# Side-chain swaps in a minibinder against ribosomal protein eL18

A proline in a loop, just ahead of two consecutive arginines, marked the site addressed on the large ribosomal subunit protein eL18 of Archaeoglobus fulgidus. Beside it, two target helices presented a mixture of nonpolar and charged side chains. The binder was a helical protein of 75 residues. All structures and binding effects described here were computed from modelled interfaces, and none was measured.

Target sequence: MRKSNPNLVTLIDVLLSESAKNEAPVWKEVAERLAKPRRLQAEVNVSKIEKYAKPNEYVVVPGKVLGSGSITKPVKVAALSFSEKAASKIREAGGVCMKIEELLKENPKGSGVRLMV

Starting binder: SEEEERERAFRLIFDLGKELYAEAEKKGSEEAEEAAEDIFAEAFEVRKKGSLTVEEAEKRVKELREKFEKLIASQ

Predicted starting complex, target first:
């Protein structure tokens, strides 16, 4: 996770900088969540995404997405990591798995991005 | 301004966290990495609540660095 992606600290700094530049509070909130100790970082199952997300919505998880439960909605999910099971289920539902920095680049204003923890 | 002081206090503590996190990674110490993560969390709390002046943040940085050095020495 940390070795194969941008350094977590660098990601936090970029999120803070982009949040201020774009007046996008969601990225500040993501940065704050990512700065928490590992034991307190978000872990979100696909079942929670199914329950609360709208079809085709962008969801950012400042942590790990896990594969418990079912997902049938095509949701575009950004996270630090996905379990293999979670990634498979999201893609089978027609959704997308991406890195947080990818979503940030695509949508710097954070419009329509739902934070899920 | 109060906003500027709040941001400067945040930056002092956050930058310490960055330095110490890199040090912890180099040592391969998960305990030290977690300690650095606690420092990041503190920086954000200070920013949110405005709980420290710049002078108080400077003092806090010295305290946190000393605590971290003792942790590393015990490793």
């Amino acid at each position: 996770m940390r070795k194969s992606n941008p350094n977590l600290v660098t990601l936090i700094d970029v999120l803070l900088s982009e949040s201020a530049k774009n007046e996008a509070p969601v990225w500040k909130e993501v940065a704050e969540r990512l700065a928490k100790p590992r034991r307190l970082q978000a872990e979100v199952n696909v079942s929670k995404i199914e329950k609360y997300a709208k079809p085709n919505e962008y969801v950012v998880v400042p942590g790990k997405v896990l594969g418990s439960g079912s997902i049938t909605k095509p949701v575009k999910v950004a996270a630090l990591s996905f379990s293999e099971k979670a990634a498979s289920k999201i893609r089978e539902a027609g959704g997308v798995c991406m890195k947080i920095e990818e979503l940030l680049k695509e949508n710097p204003k954070g419009s329509g991005v739902r934070l899920m923890v | 301004s109060e906003e500027e002081e709040r941001e400067r206090a945040f930056r002092l503590i956050f930058d310490l966290g960055k330095e110490l996190y890199a040090e912890a990674e180099k040592k391969g110490s998960e305990e030290a990495e977690e300690a650095a993560e606690d420092i990041f969390a503190e920086a954000f709390e200070v920013r949110k609540k405005g709980s420290l002046t710049v002078e108080e943040a400077e003092k806090r940085v010295k305290e946190l660095r000393e605590k971290f050095e003792k942790l590393i020495a015990s490793q």

In the starting model, the binder's first helix lay against target Val9, Ile12, Asp13 and Leu16. Its second helix placed Phe40 and Phe44 against target Ala35 and directed several acidic side chains toward target Arg38 and Arg39. Each step applied one or more swaps to the parent, meaning the best design up to that point.

## 1. K18V+D38I+F44K

When K18V+D38I+F44K was introduced, the predicted complex was weaker. In the parent, binder Lys18 and Asp38 formed salt bridges with target Asp13 and Arg39, respectively, while binder Phe44 rested on target Leu16, Ala31, Glu32 and Ala35. The variant could not be placed reliably. Losing two charge pairs and putting a charge on a largely nonpolar patch could each have contributed, and the starting design was retained.

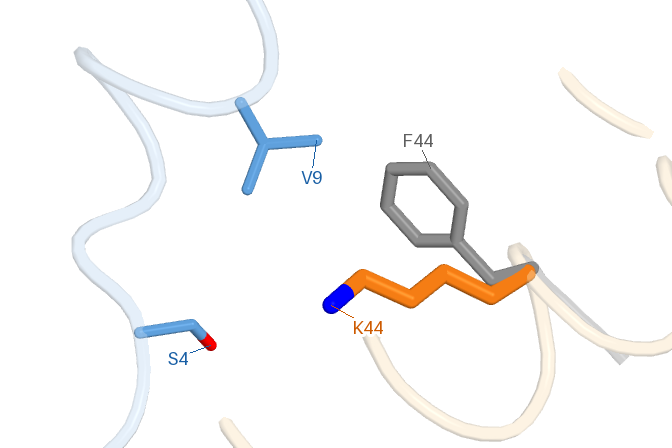
F44K is shown near target Ser4 and Val9, with the old binder laid onto the new pose, the old side chain gray, the new one orange and target residues blue. Here and below, any dashes link polar atoms that lie close in one sampled model; some don't hold up in repeat predictions, and the text doesn't count them.

## 2. A41W

Introduced into the parent, A41W produced no net change in predicted binding. Binder Ala41 had only grazed target Ala35 and Pro37, whereas tryptophan lay against target Lys36 and Pro37. Contacts with target Arg2 also appeared, but binder Glu33 and Glu37 lost their salt bridges to target Arg38. The larger ring seemed to trade one set of interactions for another, and it was not kept.

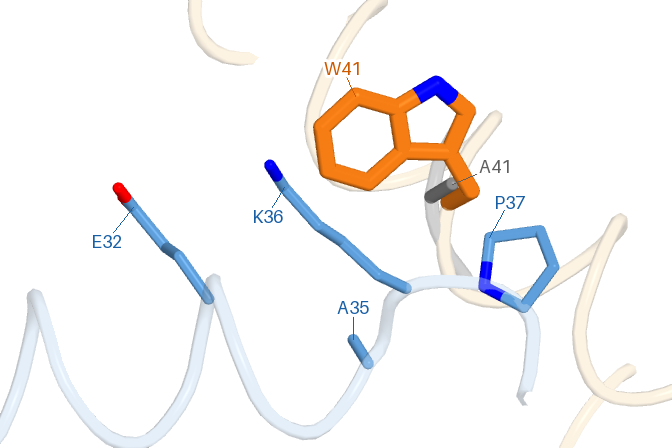
A41W is shown with target Glu32, Ala35, Lys36 and Pro37.

## 3. E33I+F44R

In the presence of E33I+F44R, modelled binding appeared diminished. Isoleucine could not replace the salt bridge from binder Glu33 to target Arg38, and arginine put a charge where binder Phe44 had covered target Leu16 and its neighbours. No dependable pose emerged, and the pair was discarded with its two effects unresolved.

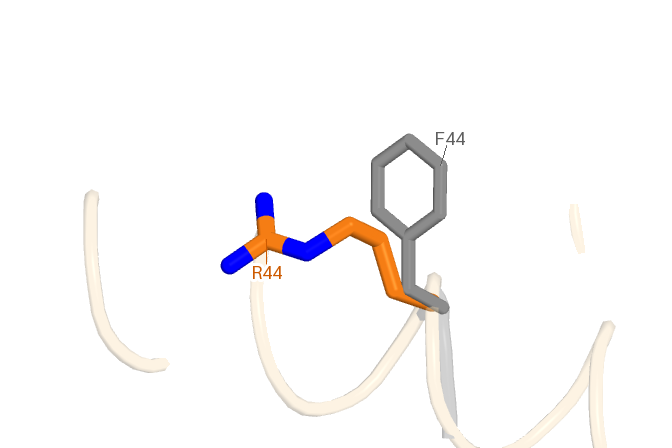
F44R is shown with the old binder laid onto the new pose and no target residue near enough to draw.

## 4. R11K

When R11K was introduced, the computed complex was about as tight as before. Binder Arg11 had formed a salt bridge with target Asp13, but the shorter lysine found no steady partner. A new salt bridge from binder Glu25 to target Lys3 and a hydrogen bond from binder Tyr21 to target Arg38 may have compensated. The parent kept Arg11.

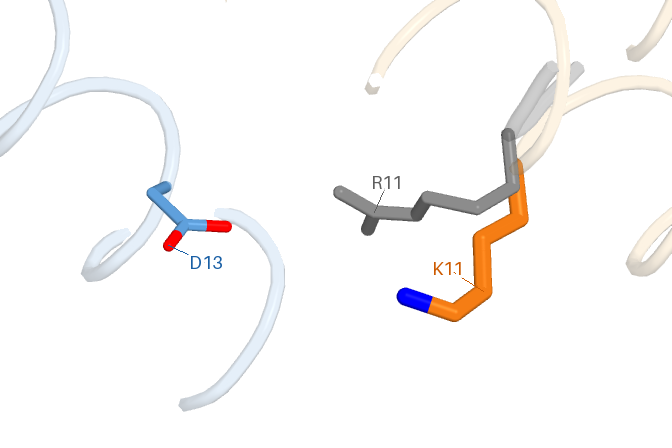
R11K is shown with target Asp13.

## 5. K18D+E34K+F44K

Applied to the parent, K18D+E34K+F44K produced a loss in predicted binding. Binder Lys18 had paired with target Asp13, and binder Glu34 with target Arg39, so both reversals would have brought like charges together in the original orientation. The binder's Phe44 ring was also gone. The variant had no well-defined placement and was set aside.

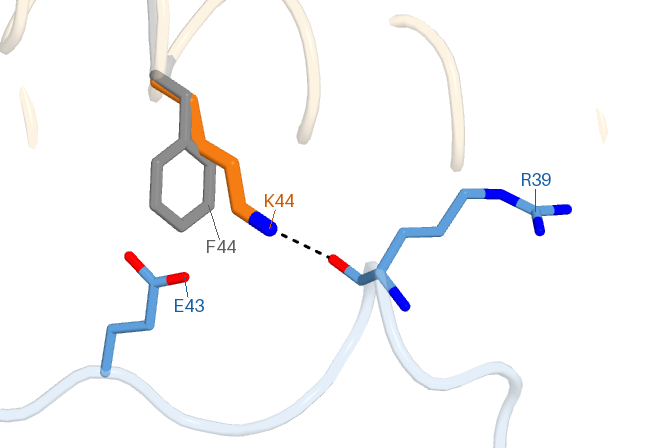
F44K is shown near target Arg39 and Glu43, with the old binder superposed on the new pose.

## 6. E37S

In the presence of E37S, modelled binding appeared enhanced. Binder Glu37 had touched target Pro37 and engaged target Arg38 through a salt bridge and a hydrogen bond to its backbone. Serine kept only the proline contact, so the contacts did not explain the gain. A small side chain may simply have been easier to accommodate against the target loop. This variant became the parent.

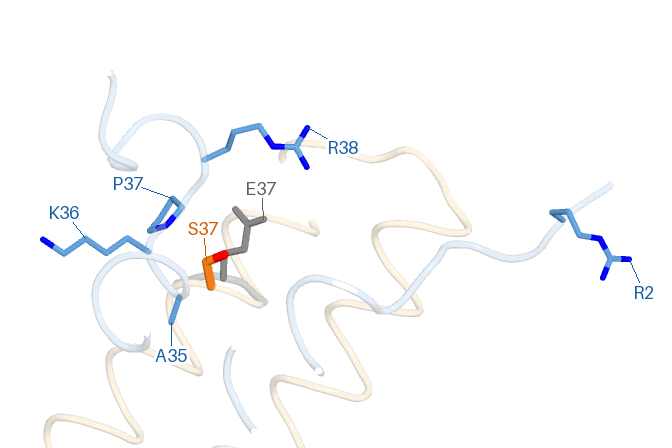
E37S is shown with target Arg2, Ala35, Lys36, Pro37 and Arg38.

## 7. K18I+E34W+F44K

When K18I+E34W+F44K was introduced, the predicted complex was far weaker. Nonpolar residues replaced the binder's salt-bridging Lys18 and Glu34, partners of target Asp13 and Arg39. Lysine replaced the ring that had lain on target Leu16, Glu32 and Ala35. This inversion of polar and nonpolar character probably mismatched the surface, although the pose was too uncertain to show how. None of the swaps was kept.

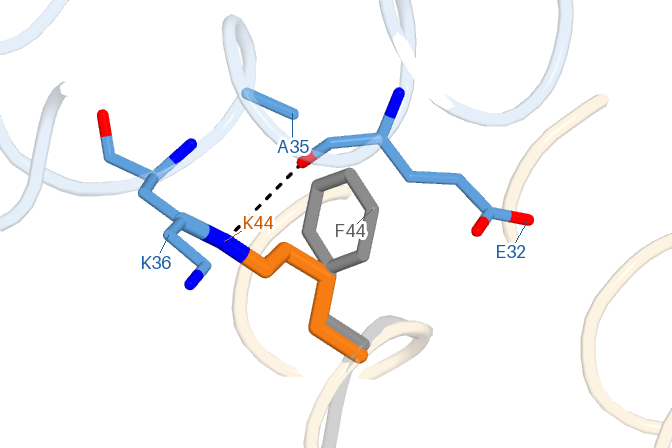
F44K is shown near target Glu32, Ala35 and Lys36, with the old binder laid onto the new pose.

## 8. E33Y

Introduced into the parent, E33Y produced a loss in computed binding. Binder Glu33 had formed a salt bridge with target Arg38, whereas tyrosine lay against that arginine and hydrogen-bonded to it. Despite new contacts elsewhere, binder Tyr21 left target Val9 and binder Phe44 left target Ala35. A neutral partner apparently served the arginine less well, or its bulk disturbed the packing. The parent retained Glu33.

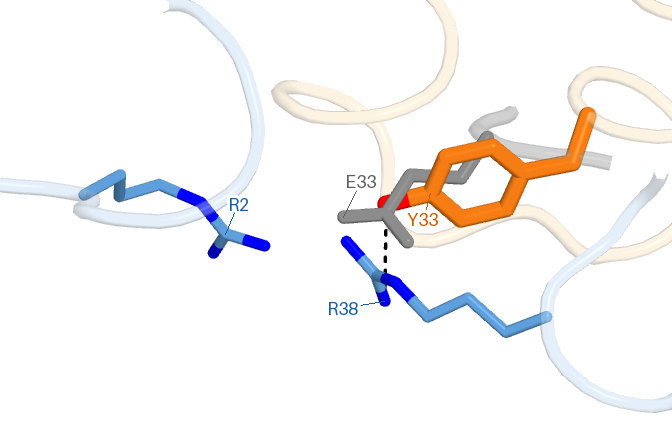
E33Y is shown with target Arg2 and Arg38.

## 9. A22L+K26R

With A22L+K26R present, predicted binding appeared enhanced. Neither of these positions in the binder's first helix had made steady contact before. Leu22 now reached target Val9, while binder Arg26 remained unengaged, and binder Ser37 gained a hydrogen bond to the backbone of target Ala35. Added nonpolar packing was the likelier explanation, but the swaps were not tested separately. Both were carried forward.

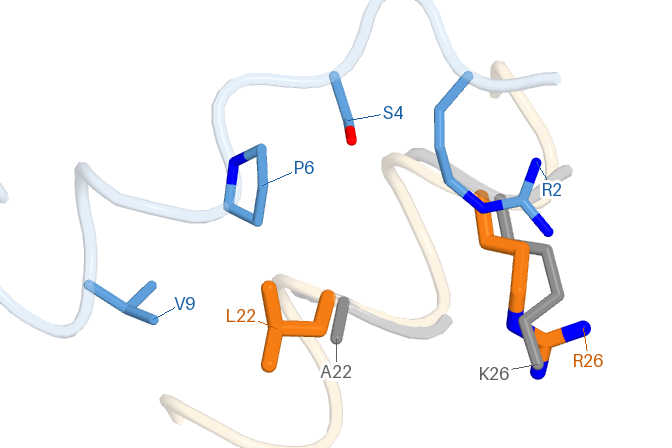
A22L+K26R is shown with target Arg2, Ser4, Pro6 and Val9.

## 10. E34K+F40L+F44R

When E34K+F40L+F44R was introduced, the modelled complex was much weaker. In the parent, Glu34 paired with target Arg39, Phe40 touched target Ala35, and Phe44 covered target Leu16, Glu32 and Ala35. The variant found no reliable orientation. Charge repulsion and the loss of both rings were plausible causes, and the parent stood.

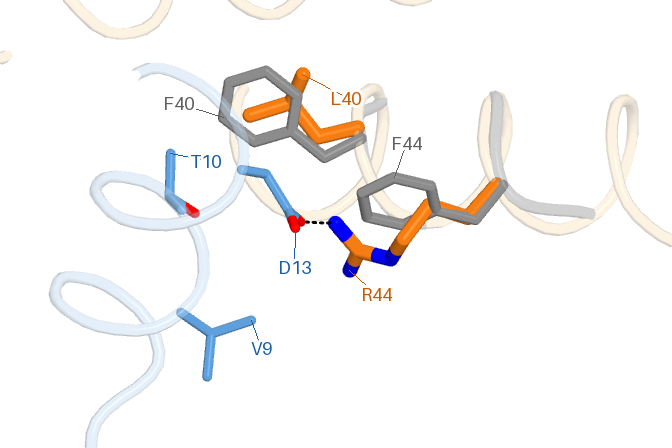
F40L+F44R is shown near target Val9, Thr10 and Asp13, with the old binder superposed on the new pose.

## 11. E25K+R26E

Applied to the parent, E25K+R26E produced a loss in predicted binding. Binder Glu25 had by now formed a salt bridge with target Arg38. Lysine instead brought a positive charge near that arginine, and the bridge from binder Glu33 also disappeared. Binder Glu26 gained contacts with target Arg2 and Ser4, but these seemingly did not offset the poorer charge pairing. The swaps were dropped.

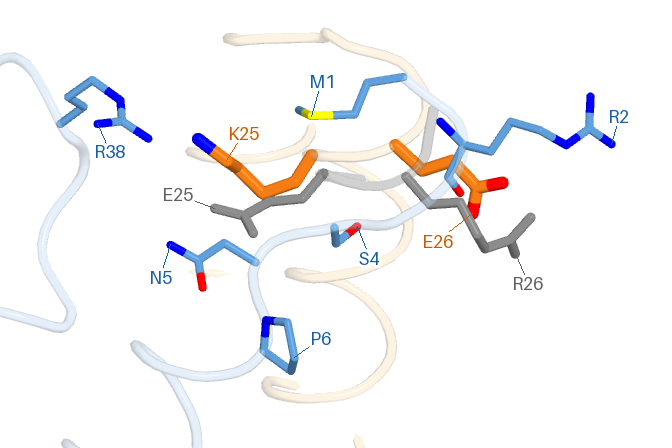
E25K+R26E is shown with target residues including Arg2, Ser4 and Arg38.

## 12. R47D

In the presence of R47D, computed binding appeared enhanced. Arg47, in the binder's second helix, had merely brushed target Leu16. Aspartate formed a salt bridge with target Lys28, and neighbouring binder Lys48 gained one with target Glu32. These complementary pairs probably secured the edge of the nonpolar patch, and the variant became the parent.

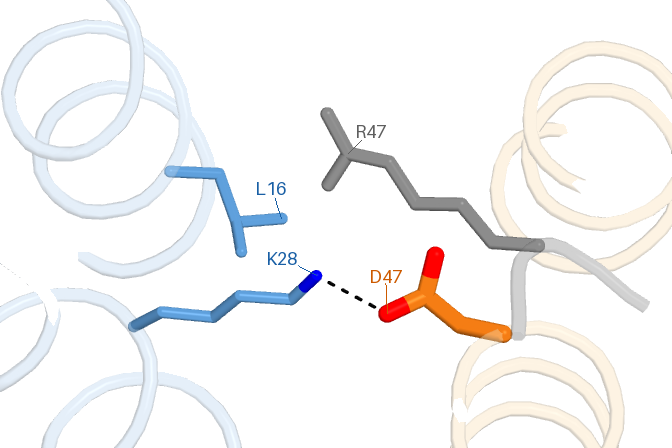
R47D is shown with target Leu16 and Lys28.

## 13. F40M

When F40M was introduced, the predicted complex was essentially no different in strength. Binder Phe40 had rested on target Ala35, which methionine only skimmed. Binder Tyr21 gained a hydrogen bond to target Asn5 and binder Glu25 a salt bridge to target Arg2, while some packing was lost elsewhere. The changes seemed to balance, and the parent kept Phe40.

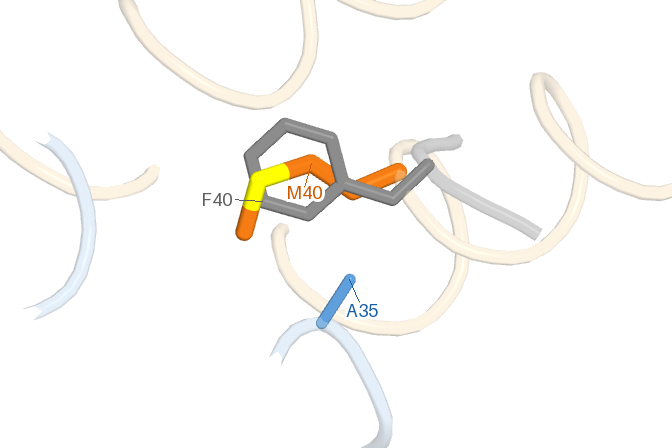
F40M is shown with target Ala35.

## 14. F14L+A41S+E56Q

Introduced into the parent, F14L+A41S+E56Q produced a slight gain in modelled binding. Binder Phe14 had contacted target Ile12 and Leu16, whereas leucine only grazed the latter. Binder positions 41 and 56, in the second and third helices, made no steady contact before or after. Binder Tyr21 newly reached target Leu8, but the contacts gave no clear account of the small benefit. All three swaps were retained.

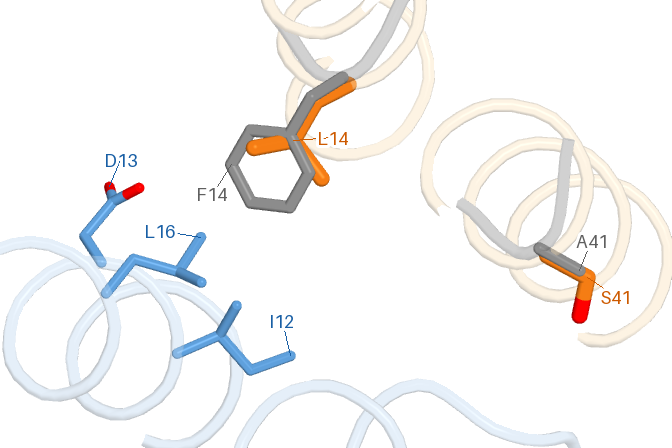
F14L+A41S is shown with target Ile12, Asp13 and Leu16.

## 15. F44T

In the presence of F44T, predicted binding appeared greatly diminished. Binder Phe44 had lain against target Leu16 and Glu32, and with threonine the binder could no longer be placed with confidence. This step isolated a position previously changed only in combination. Because threonine is uncharged, the loss of a large nonpolar surface was the simplest explanation covering it, lysine and arginine alike. Phe44 stayed in the parent.

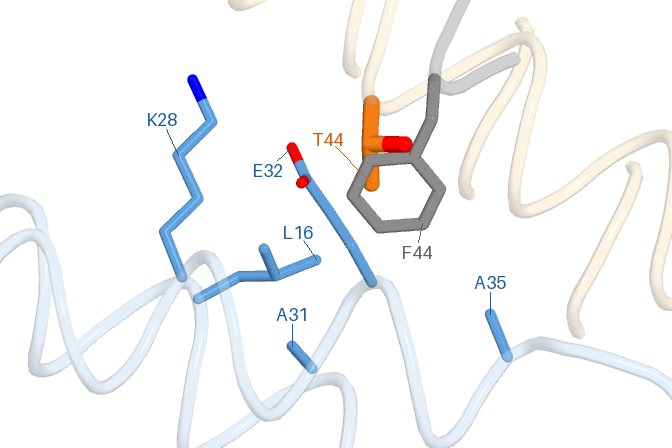
F44T is shown with target Leu16, Lys28, Ala31, Glu32 and Ala35.

## 16. K27L+F40M

When K27L+F40M was introduced, the computed complex was tighter. Binder position 27 had no steady target contact in either form. Binder Met40 kept the contact that phenylalanine had made with target Ala35 and also reached target Ile12. Binder Phe10 and Phe44 regained contact with target Leu16 and Ala35, respectively.

F40M alone had been neutral in step 13. The intervening F14L may have left room beside target Ile12 for the flexible methionine, or K27L may have acted indirectly. Both new swaps were kept.

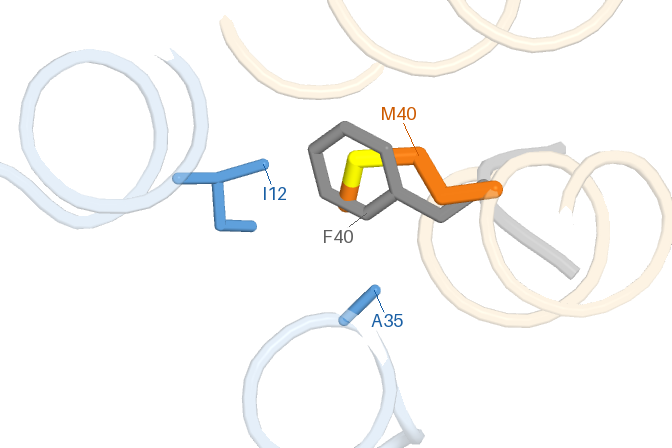
F40M is shown with target Ile12 and Ala35.

## The resulting design and the preferences of the site

The design from step 16 was the best overall, with predicted binding far better than that of the start. It carried F14L+A22L+K26R+K27L+E37S+F40M+A41S+R47D+E56Q, and its interface was modelled with confidence.

Final binder: SEEEERERAFRLILDLGKELYLEAERLGSEEAEEAASDIMSEAFEVDKKGSLTVEQAEKRVKELREKFEKLIASQ

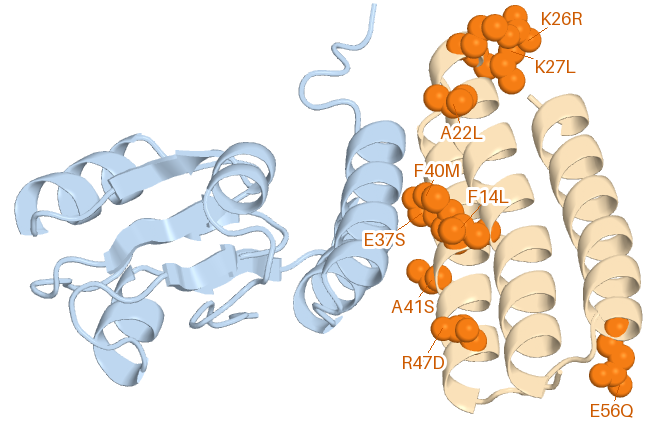
The whole final complex is shown with the target pale blue, the binder pale orange and side chains that differ from the start as orange spheres.

The predictions favored a nonpolar centre built around binder Phe44, which contacted target Leu16, Lys28, Ala31, Glu32 and Ala35. Other large hydrophobic residues were not tried there. Further nonpolar packing came from binder Phe10 on target Leu16, binder Met40 on target Ile12 and Ala35, and binder Tyr21 and Leu22 on target Val9. Beside target Pro37, a small serine was preferred to glutamate at binder position 37.

Around this centre, the predictions favored complementary charges. Binder Glu33, Glu34 and Asp47 faced target Arg38, Arg39 and Lys28, respectively, while binder Lys18 and Lys48 faced target Asp13 and Glu32. Single swaps supported the acids at binder positions 33 and 47, whereas positions 18 and 34 were only ever changed together with Phe44. The changes to avoid, according to the models, were a charged or small polar residue at binder position 44, tyrosine in place of the acid at position 33 and, less certainly, a positive charge near target Arg38.